# Side-chain choices in a minibinder against ribonuclease VapC

An aspartate on a loop of the bacterial ribonuclease VapC is the landmark of this binding site, where it meets both backbone and side chains of an 86-residue minibinder.

Target sequence: MIVLDTHAWIWWLSDPDQLSRPARTYIDNVLSESAPVYISSISTWEVAMLVEKGRLELTIDVEDWLAHSEAIDAIEFIPVSNHLALRSVQLPGPFHPDPADRLIVATARYLGLPLITRDSKMHDYPHVQTIW

Starting binder sequence: MSAVLYAGPNETRAVRELFKRHAATKERLLEQSLRDMEANEGDPEAQAAIRANFLRQFRVAQAATERLVRRTRARDRRRGIPPGSD

Co-folded model of the target and the binder:
């Protein structure tokens, strides 16, 4: 089982050549083992926001892009619960203040799973396992 | 993408109902696993067992749904039921 950050999710579906070889191999192994790929619902908000702001261009409407993700049975969306919201503020040690990054890291910690991310701030954080 | 169970956009009503039931099953399994993980915060051995049990149940549910979807798609084709029908 694995958690994807927002950009890893986008690249996996829309531009897989942007994934590192270890990240791509890990996702392929998870799928081959019939295990879930987790995505936080905060990542859905981020995709929608990036498209709205013109910072992300998709070849199709964001609604259709999300529908393709939802059609992949292995993908499980993790809602932002009160528990996760609280844990995202209470992350041990210093960590980057971005709410979305904190919620994604809190989700990976809550599930006890590694996080696929290229973000060096997450890789430098010692209280989550990362893959890139 | 490897061969995984995929709910395409143009399924028959019978197949769409199978995916709806499967989604409800996955949601229930995940919710139970997350409650058990929360109740065992600070116990990594118990949490590992909870994740292993969830994955086992997830695989069983996925395999069962895959068989039903495959049989239903084949039946619908034999009966001439067009994709995307309500």

That aspartate is target Asp73. The binder's N-terminal loop runs beside it, helix 1 reaches from it toward target Tyr110 and His83, and helix 2 lies over target Met1 and the stretch from Glu33 to Pro36.

Every structure and every effect on binding described here comes from computation, not experiment. Each step makes one binder mutation in the parent sequence, the best design so far, and is compared with that parent.

## Step 1: Asn53 to Arg

Problem: Binder Asn53, in helix 2, makes no lasting contact with the target. Does arginine here matter?

Solution: The calculation favors it, and Arg53 joins the parent sequence. It has no lasting target contact either, though binder Gln62 gains a hydrogen bond to target Asp73. The effect may be indirect, and the contacts do not establish its cause.

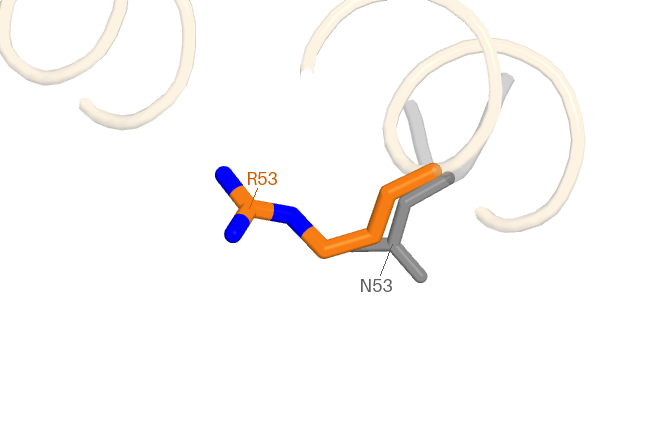
Asn53 to Arg, with the old side chain gray and the new one orange; target residues, blue in other close-ups, are too distant to appear. In every panel, a dashed line is a polar contact in that particular model; some don't hold up in repeat predictions, and the text doesn't count them.

## Step 2: Leu5 to Lys

Problem: Leu5, in the binder's N-terminal loop, rests against target Asp73, and their backbones share a hydrogen bond. How does lysine fare beside this acid?

Solution: It is strongly disfavored, and Leu5 stays. No reliable binding pose emerges. Leucine's nonpolar bulk may support the backbone pairing in a way that a flexible, charged chain cannot.

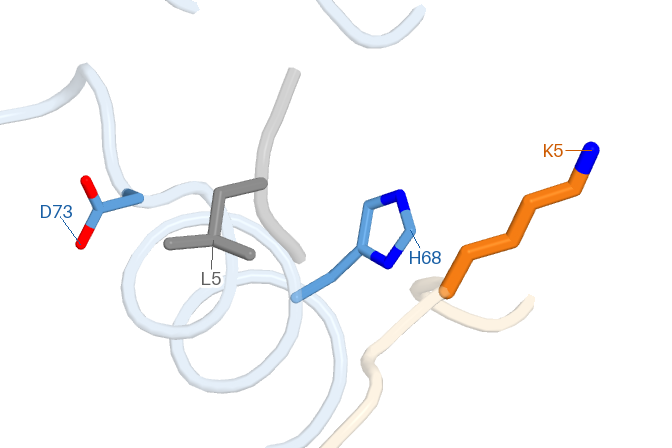
Leu5 to Lys, overlaid on the parent's pose, with target His68 and Asp73.

## Step 3: Arg59 to Lys

Problem: Binder Arg59, in helix 2, hydrogen-bonds to the backbone of target Glu33 and lies against Ser34. Can lysine do the same job?

Solution: The swap is disfavored by the calculation, so arginine remains. The variant's placement is uncertain. Since both residues are positive, arginine's reach and hydrogen-bonding geometry probably matter beyond its charge.

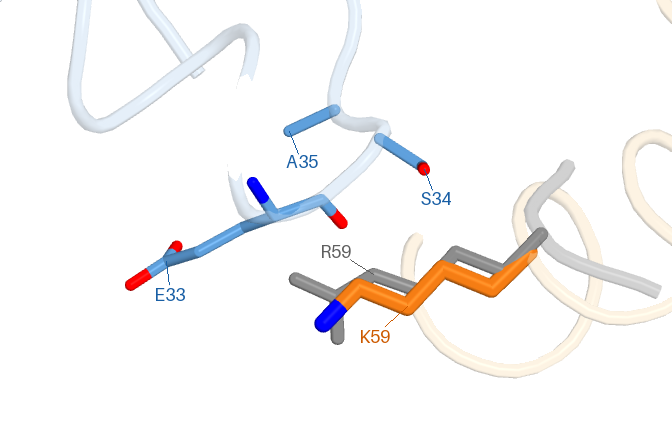
Arg59 to Lys beside target Glu33, Ser34 and Ala35.

## Step 4: Gln62 to Leu

Problem: Gln62, in the binder's helix 2, hydrogen-bonds to target Asp73. What happens with a nonpolar leucine?

Solution: Leucine is favored and is carried forward. It gives up the hydrogen bond and settles against target Ser34. An exposed hydrogen bond competes with water and may be worth little, while leucine offers packing and suits a helix.

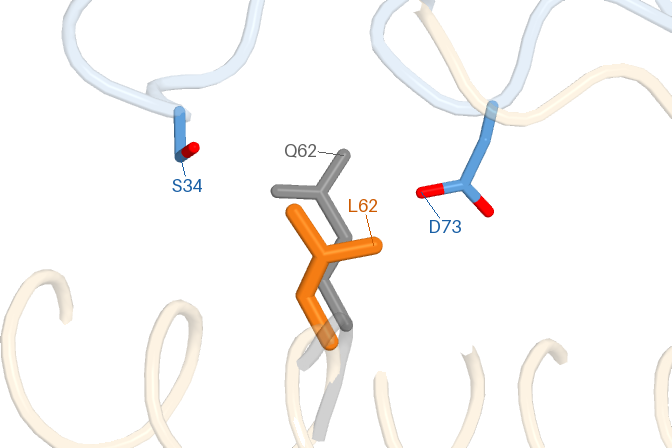
Gln62 to Leu with target Ser34 and Asp73.

## Step 5: Arg59 to Ala

Problem: Binder Arg59 still reaches from helix 2 to target Ser34 and the Glu33 backbone. What follows from trimming it to alanine?

Solution: The calculation heavily disfavors this, and the parent sequence stands. The complex cannot be modelled with confidence. Alanine lacks both the length and the hydrogen-bonding tip, which may explain why it costs more than lysine does.

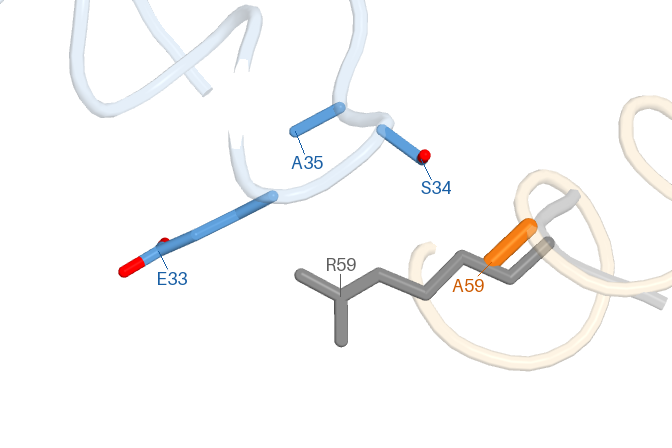
Arg59 to Ala, placed on the parent's pose, near target Glu33, Ser34 and Ala35.

## Step 6: Leu5 to Asp

Problem: Binder Leu5 touches target Asp73 and pairs with its backbone. Does a short, acidic side chain suit this loop position?

Solution: Aspartate is disfavored by a wide margin and is dropped. There is no dependable pose to inspect, but lost packing and repulsion from target Asp73 are plausible causes.

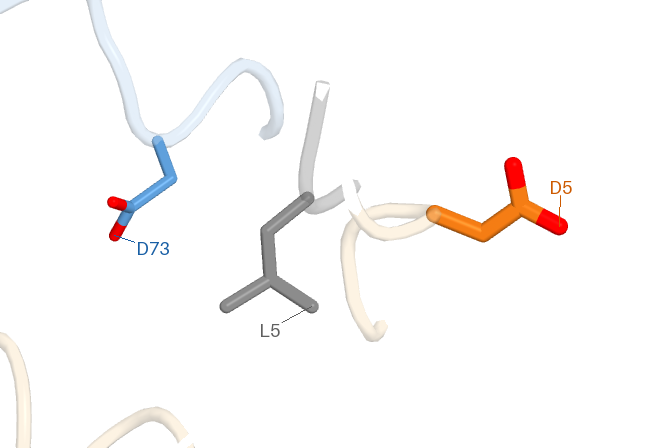
Leu5 to Asp, superimposed on the parent's pose, beside target Asp73.

## Step 7: Phe54 to Glu

Problem: Binder Phe54, in helix 2, leans on target Met1. How does glutamate compare with the ring?

Solution: It is strongly disfavored, leaving Phe54 in place. The model finds no convincing arrangement. Glutamate removes a flat ring and probably brings negative charge too close to target Glu76.

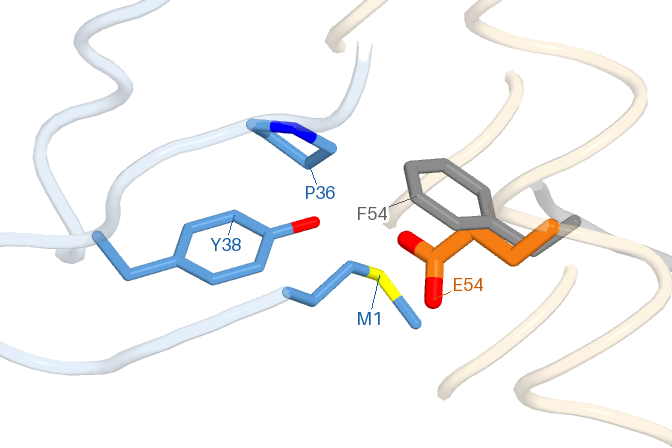
Phe54 to Glu, overlaid on the parent's pose, with target Met1, Pro36 and Tyr38.

## Step 8: Leu62 to Asp

Problem: Leu62, in the binder's helix 2, sits against target Ser34. What does aspartate do here?

Solution: The calculation sharply disfavors it, so leucine is retained. No trustworthy pose results. Nearby target Asp73 likely repels the new carboxylate, and aspartate is also a poor helix former.

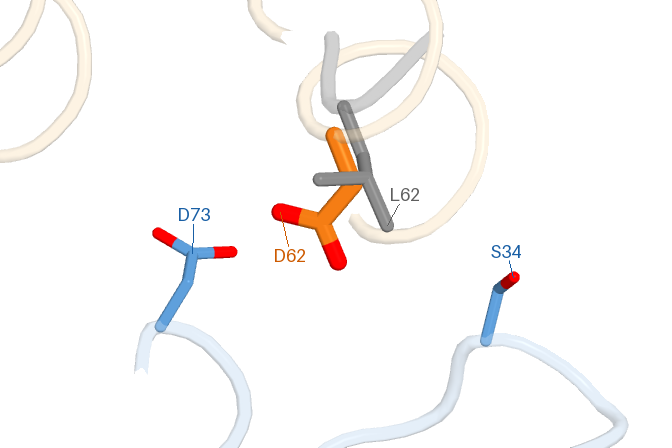
Leu62 to Asp, placed on the parent's pose, with target Ser34 and Asp73.

## Step 9: His22 to Asn

Problem: Binder His22, in helix 1, hydrogen-bonds to target Asp73. Can asparagine, another donor, stand in?

Solution: Asparagine is heavily disfavored, and His22 stays. The binding geometry becomes uncertain. The shorter amide may be unable to reach the aspartate at a useful angle.

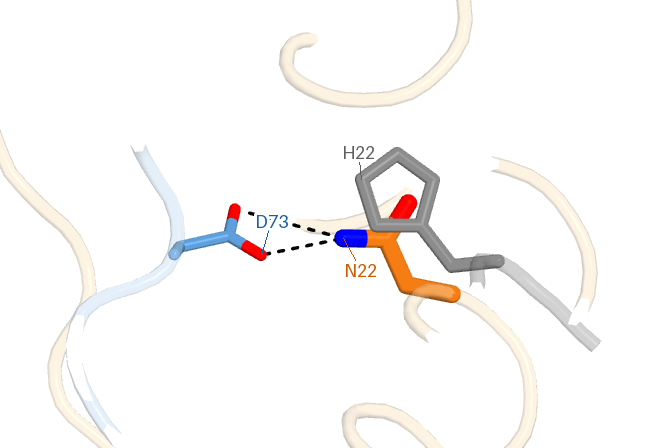
His22 to Asn next to target Asp73.

## Step 10: Leu55 to Tyr

Problem: Binder Leu55, in helix 2, contacts target Ala35. How is a larger, aromatic side chain received?

Solution: Strongly disfavored by the calculation, tyrosine is not kept. The variant has no well-defined position on the target. Its rigid ring and polar hydroxyl may fit poorly in a space that suits leucine.

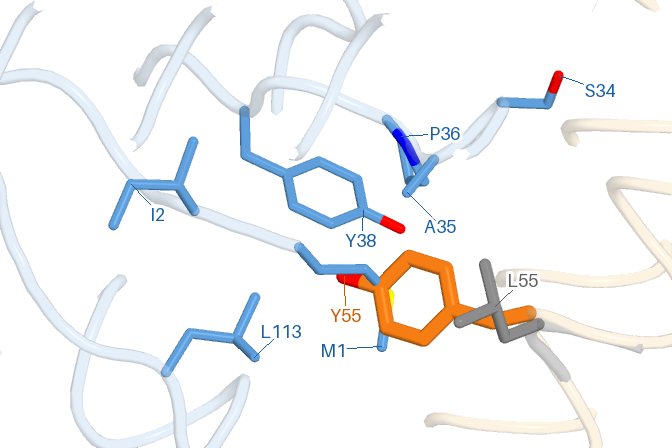
Leu55 to Tyr, overlaid on the parent's pose, among target residues including Met1, Ala35, Pro36 and Leu113.

## Step 11: Leu5 to Arg

Problem: Binder Leu5 lies along target Asp73, loop against loop. Does arginine, with its broad charged tip, behave differently from lysine?

Solution: It too is strongly disfavored, and the parent sequence is unchanged. Again no reliable pose appears. Charges of either sign fare badly, suggesting that leucine's nonpolar character is what counts.

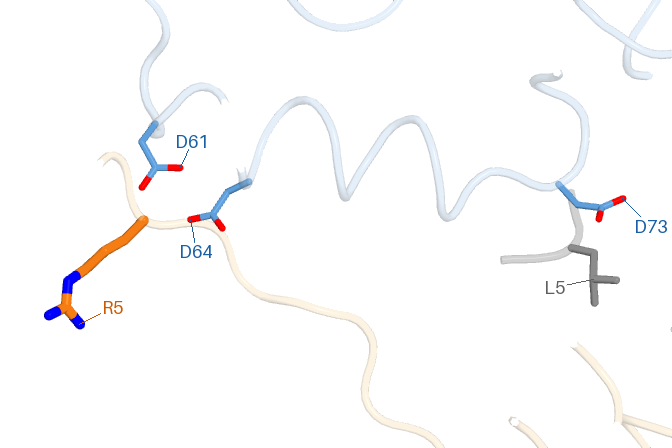
Leu5 to Arg, superimposed on the parent's pose, with target Asp61, Asp64 and Asp73.

## Step 12: Phe58 to Thr

Problem: Phe58, in the binder's helix 2, covers target Ala35 and Pro36. What is the effect of a small, polar threonine?

Solution: The calculation disfavors it by a large margin, and Phe58 remains. The predicted complex is too uncertain to read. Aromatic rings pack well against proline, and threonine probably leaves that surface uncovered.

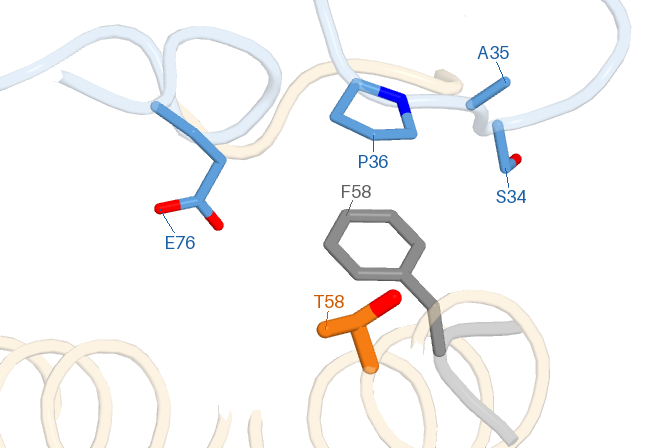
Phe58 to Thr with target Ser34, Ala35, Pro36 and Glu76.

## Step 13: Phe54 to His

Problem: Binder Phe54 rests its ring on target Met1 from helix 2. What about the smaller, polar ring of histidine?

Solution: Histidine is favored by the calculation and enters the parent sequence. It hydrogen-bonds to target Glu76. A ring that can donate to this acid plausibly suits the spot better than a plain ring or another acid.

Other shifts may contribute. Binder Leu30 moves its packing from target Tyr38 to Glu76, and binder Leu34 from target Tyr110 to Pro79. Binder Glu41 gains a hydrogen bond to target His83, while binder Lys26 loses its salt bridge to target Glu76.

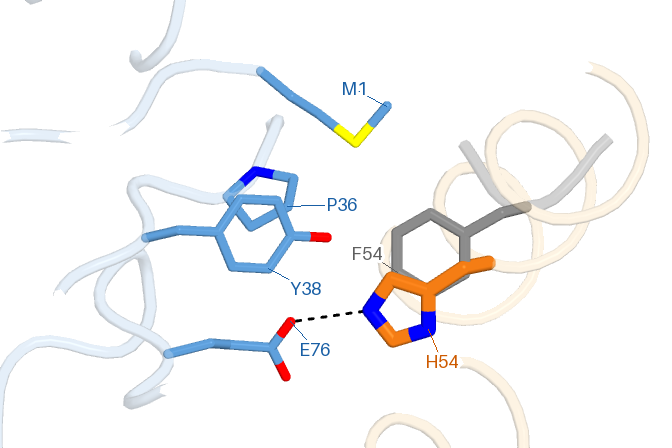
Phe54 to His with target Met1, Pro36, Tyr38 and Glu76.

## Step 14: Glu41 to Ser

Problem: Glu41, in the loop between the binder's helices, forms a salt bridge with target Arg87 and a hydrogen bond with His83. How does serine fare?

Solution: The mutation is strongly disfavored, so glutamate stays. Ser41 keeps no persistent target contact, and binder Lys26 stops packing against target Glu76. Serine is presumably too short for these partners, and it has no charge to offer the arginine.

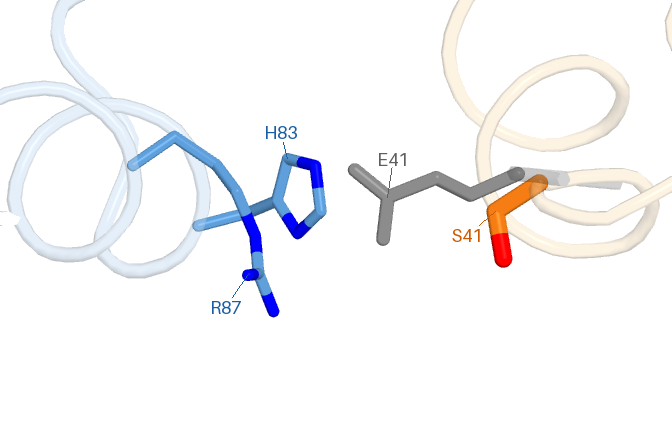
Glu41 to Ser with target His83 and Arg87.

## Step 15: Lys26 to His

Problem: Binder Lys26, in helix 1, hydrogen-bonds to the backbone of target Asp73 and Ile75, forms a salt bridge with Asp73, and lies against Asp73 and Glu76. Can histidine fill this role?

Solution: The calculation heavily disfavors it, and lysine is retained. No credible pose is found. Shorter and mostly uncharged, histidine probably cannot engage the backbone oxygens and the acid together.

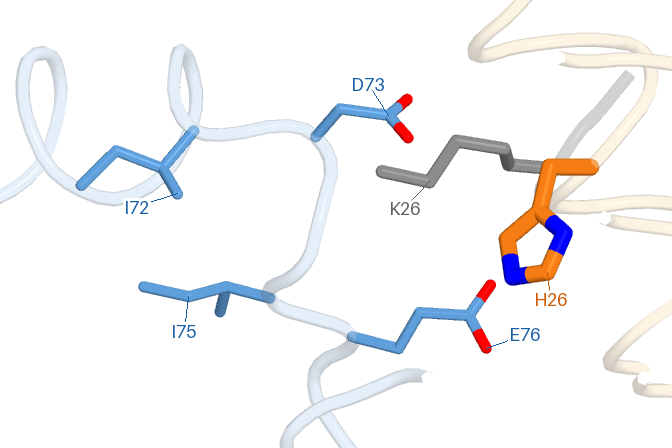
Lys26 to His, overlaid on the parent's pose, with target Ile72, Asp73, Ile75 and Glu76.

## Step 16: Lys26 to Arg

Problem: Binder Lys26 ties helix 1 to target Asp73, Ile75 and Glu76. What if arginine supplies the positive charge?

Solution: Arginine is also strongly disfavored and is set aside. It keeps the backbone hydrogen bonds and the Asp73 salt bridge, and trades packing against target Glu76 for a salt bridge. Binder Leu62 also gains contact with target Asp73. These contacts do not explain the result, though the bulkier tip may fit with some strain.

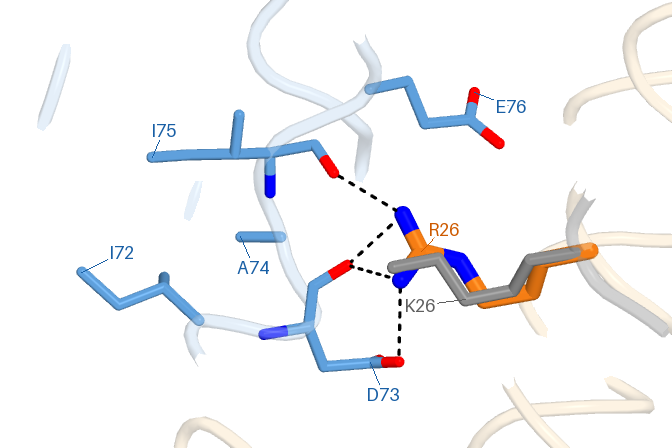
Lys26 to Arg along the target stretch from Ile72 to Glu76.

## Step 17: Leu5 to Asp

Problem: Binder loop residue Leu5 still touches target Asp73 and bonds to its backbone. How does aspartate fare now that the parent sequence carries His54?

Solution: It is disfavored, though less severely than in step 6, and Leu5 stays. Asp5 only grazes target Ala71, Ile72 and Asp73. Binder Ala7 loses its backbone bond to target Ala71, while target Asp73 loses its hydrogen bond from binder His22 and its packing with binder Lys26.

New contacts, from binder Lys26, Arg51 and Phe58 to target Ile72, Leu111 and Ala74 respectively, apparently fail to compensate. A charge here seems to loosen the whole network around Asp73.

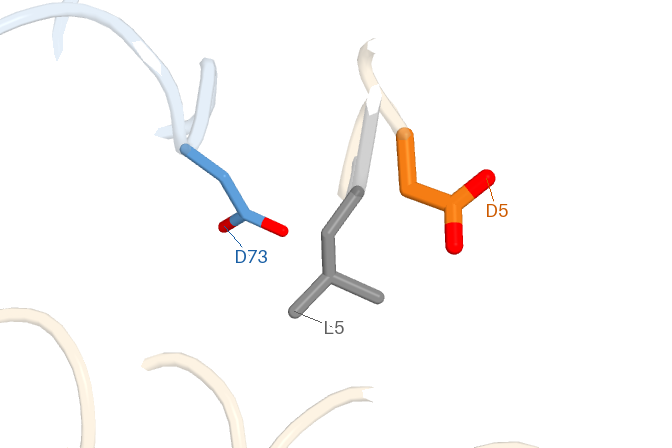
Leu5 to Asp beside target Asp73.

## Step 18: Leu62 to Arg

Problem: Binder Leu62, in helix 2, now only brushes target Ser34 and Asp73. What does arginine change?

Solution: The calculation favors it, and Arg62 is kept. It touches the same residues just as lightly. Binder Leu34, Arg51 and Phe58 gain packing with target Tyr110, Leu113 and Ala74 respectively, while binder Glu38 loses a backbone hydrogen bond to target Tyr110. Direct contacts explain little, but longer-range attraction to target Asp73 would fit both this result and aspartate's poor showing here.

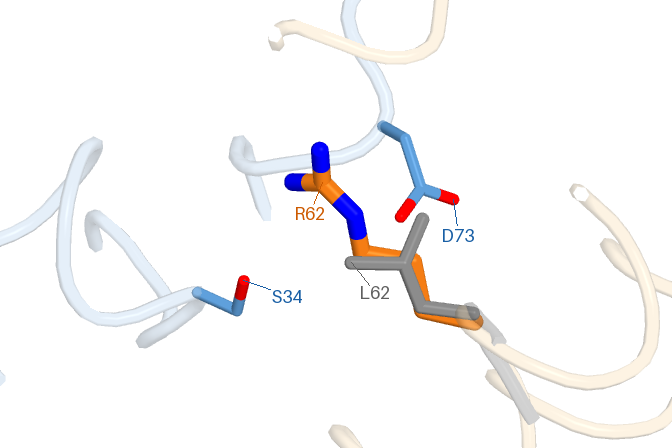
Leu62 to Arg with target Ser34 and Asp73.

## The resulting design

The best design comes from step 18 and combines Asn53 to Arg, Phe54 to His, and Gln62 to Arg by way of leucine. The calculation strongly favors it over the start, and its interface is predicted with confidence.

Final binder sequence: MSAVLYAGPNETRAVRELFKRHAATKERLLEQSLRDMEANEGDPEAQAAIRARHLRQFRVARAATERLVRRTRARDRRRGIPPGSD

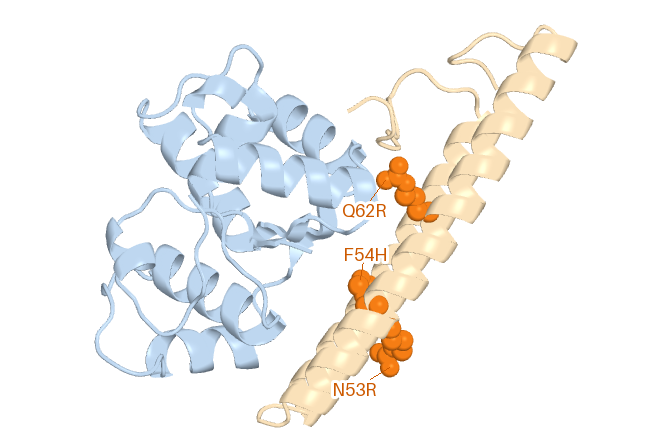
The whole final complex, with the target pale blue, the binder pale orange and the side chains that differ from the start as orange spheres.

## What does VapC want from a binder?

Around target Asp73, the predictions favor a binder loop that pairs with the target backbone and carries nonpolar Leu5, supported by His22 as a hydrogen-bond partner and Lys26 as a slender positive charge. Along helix 2, they favor binder Leu55 and aromatic Phe58 over the target's Ala35 and Pro36 patch, and Arg59 reaching the target Glu33 backbone.

They also favor side chains that complement the target's charges: binder His54 for target Glu76, binder Glu41 for target Arg87 and His83, and binder Arg62 near target Asp73. Binder Leu30, Leu34 and Met37 cover target Ile78, Pro79, Tyr110 and Leu111 in the model, although no step tests them.

The predictions argue against charge at binder position 5, acids at 54 or 62, tyrosine at 55, and small side chains at 41, 58 or 59. Even similar residues are not interchangeable: position 26 prefers lysine to arginine, while position 59 prefers the reverse.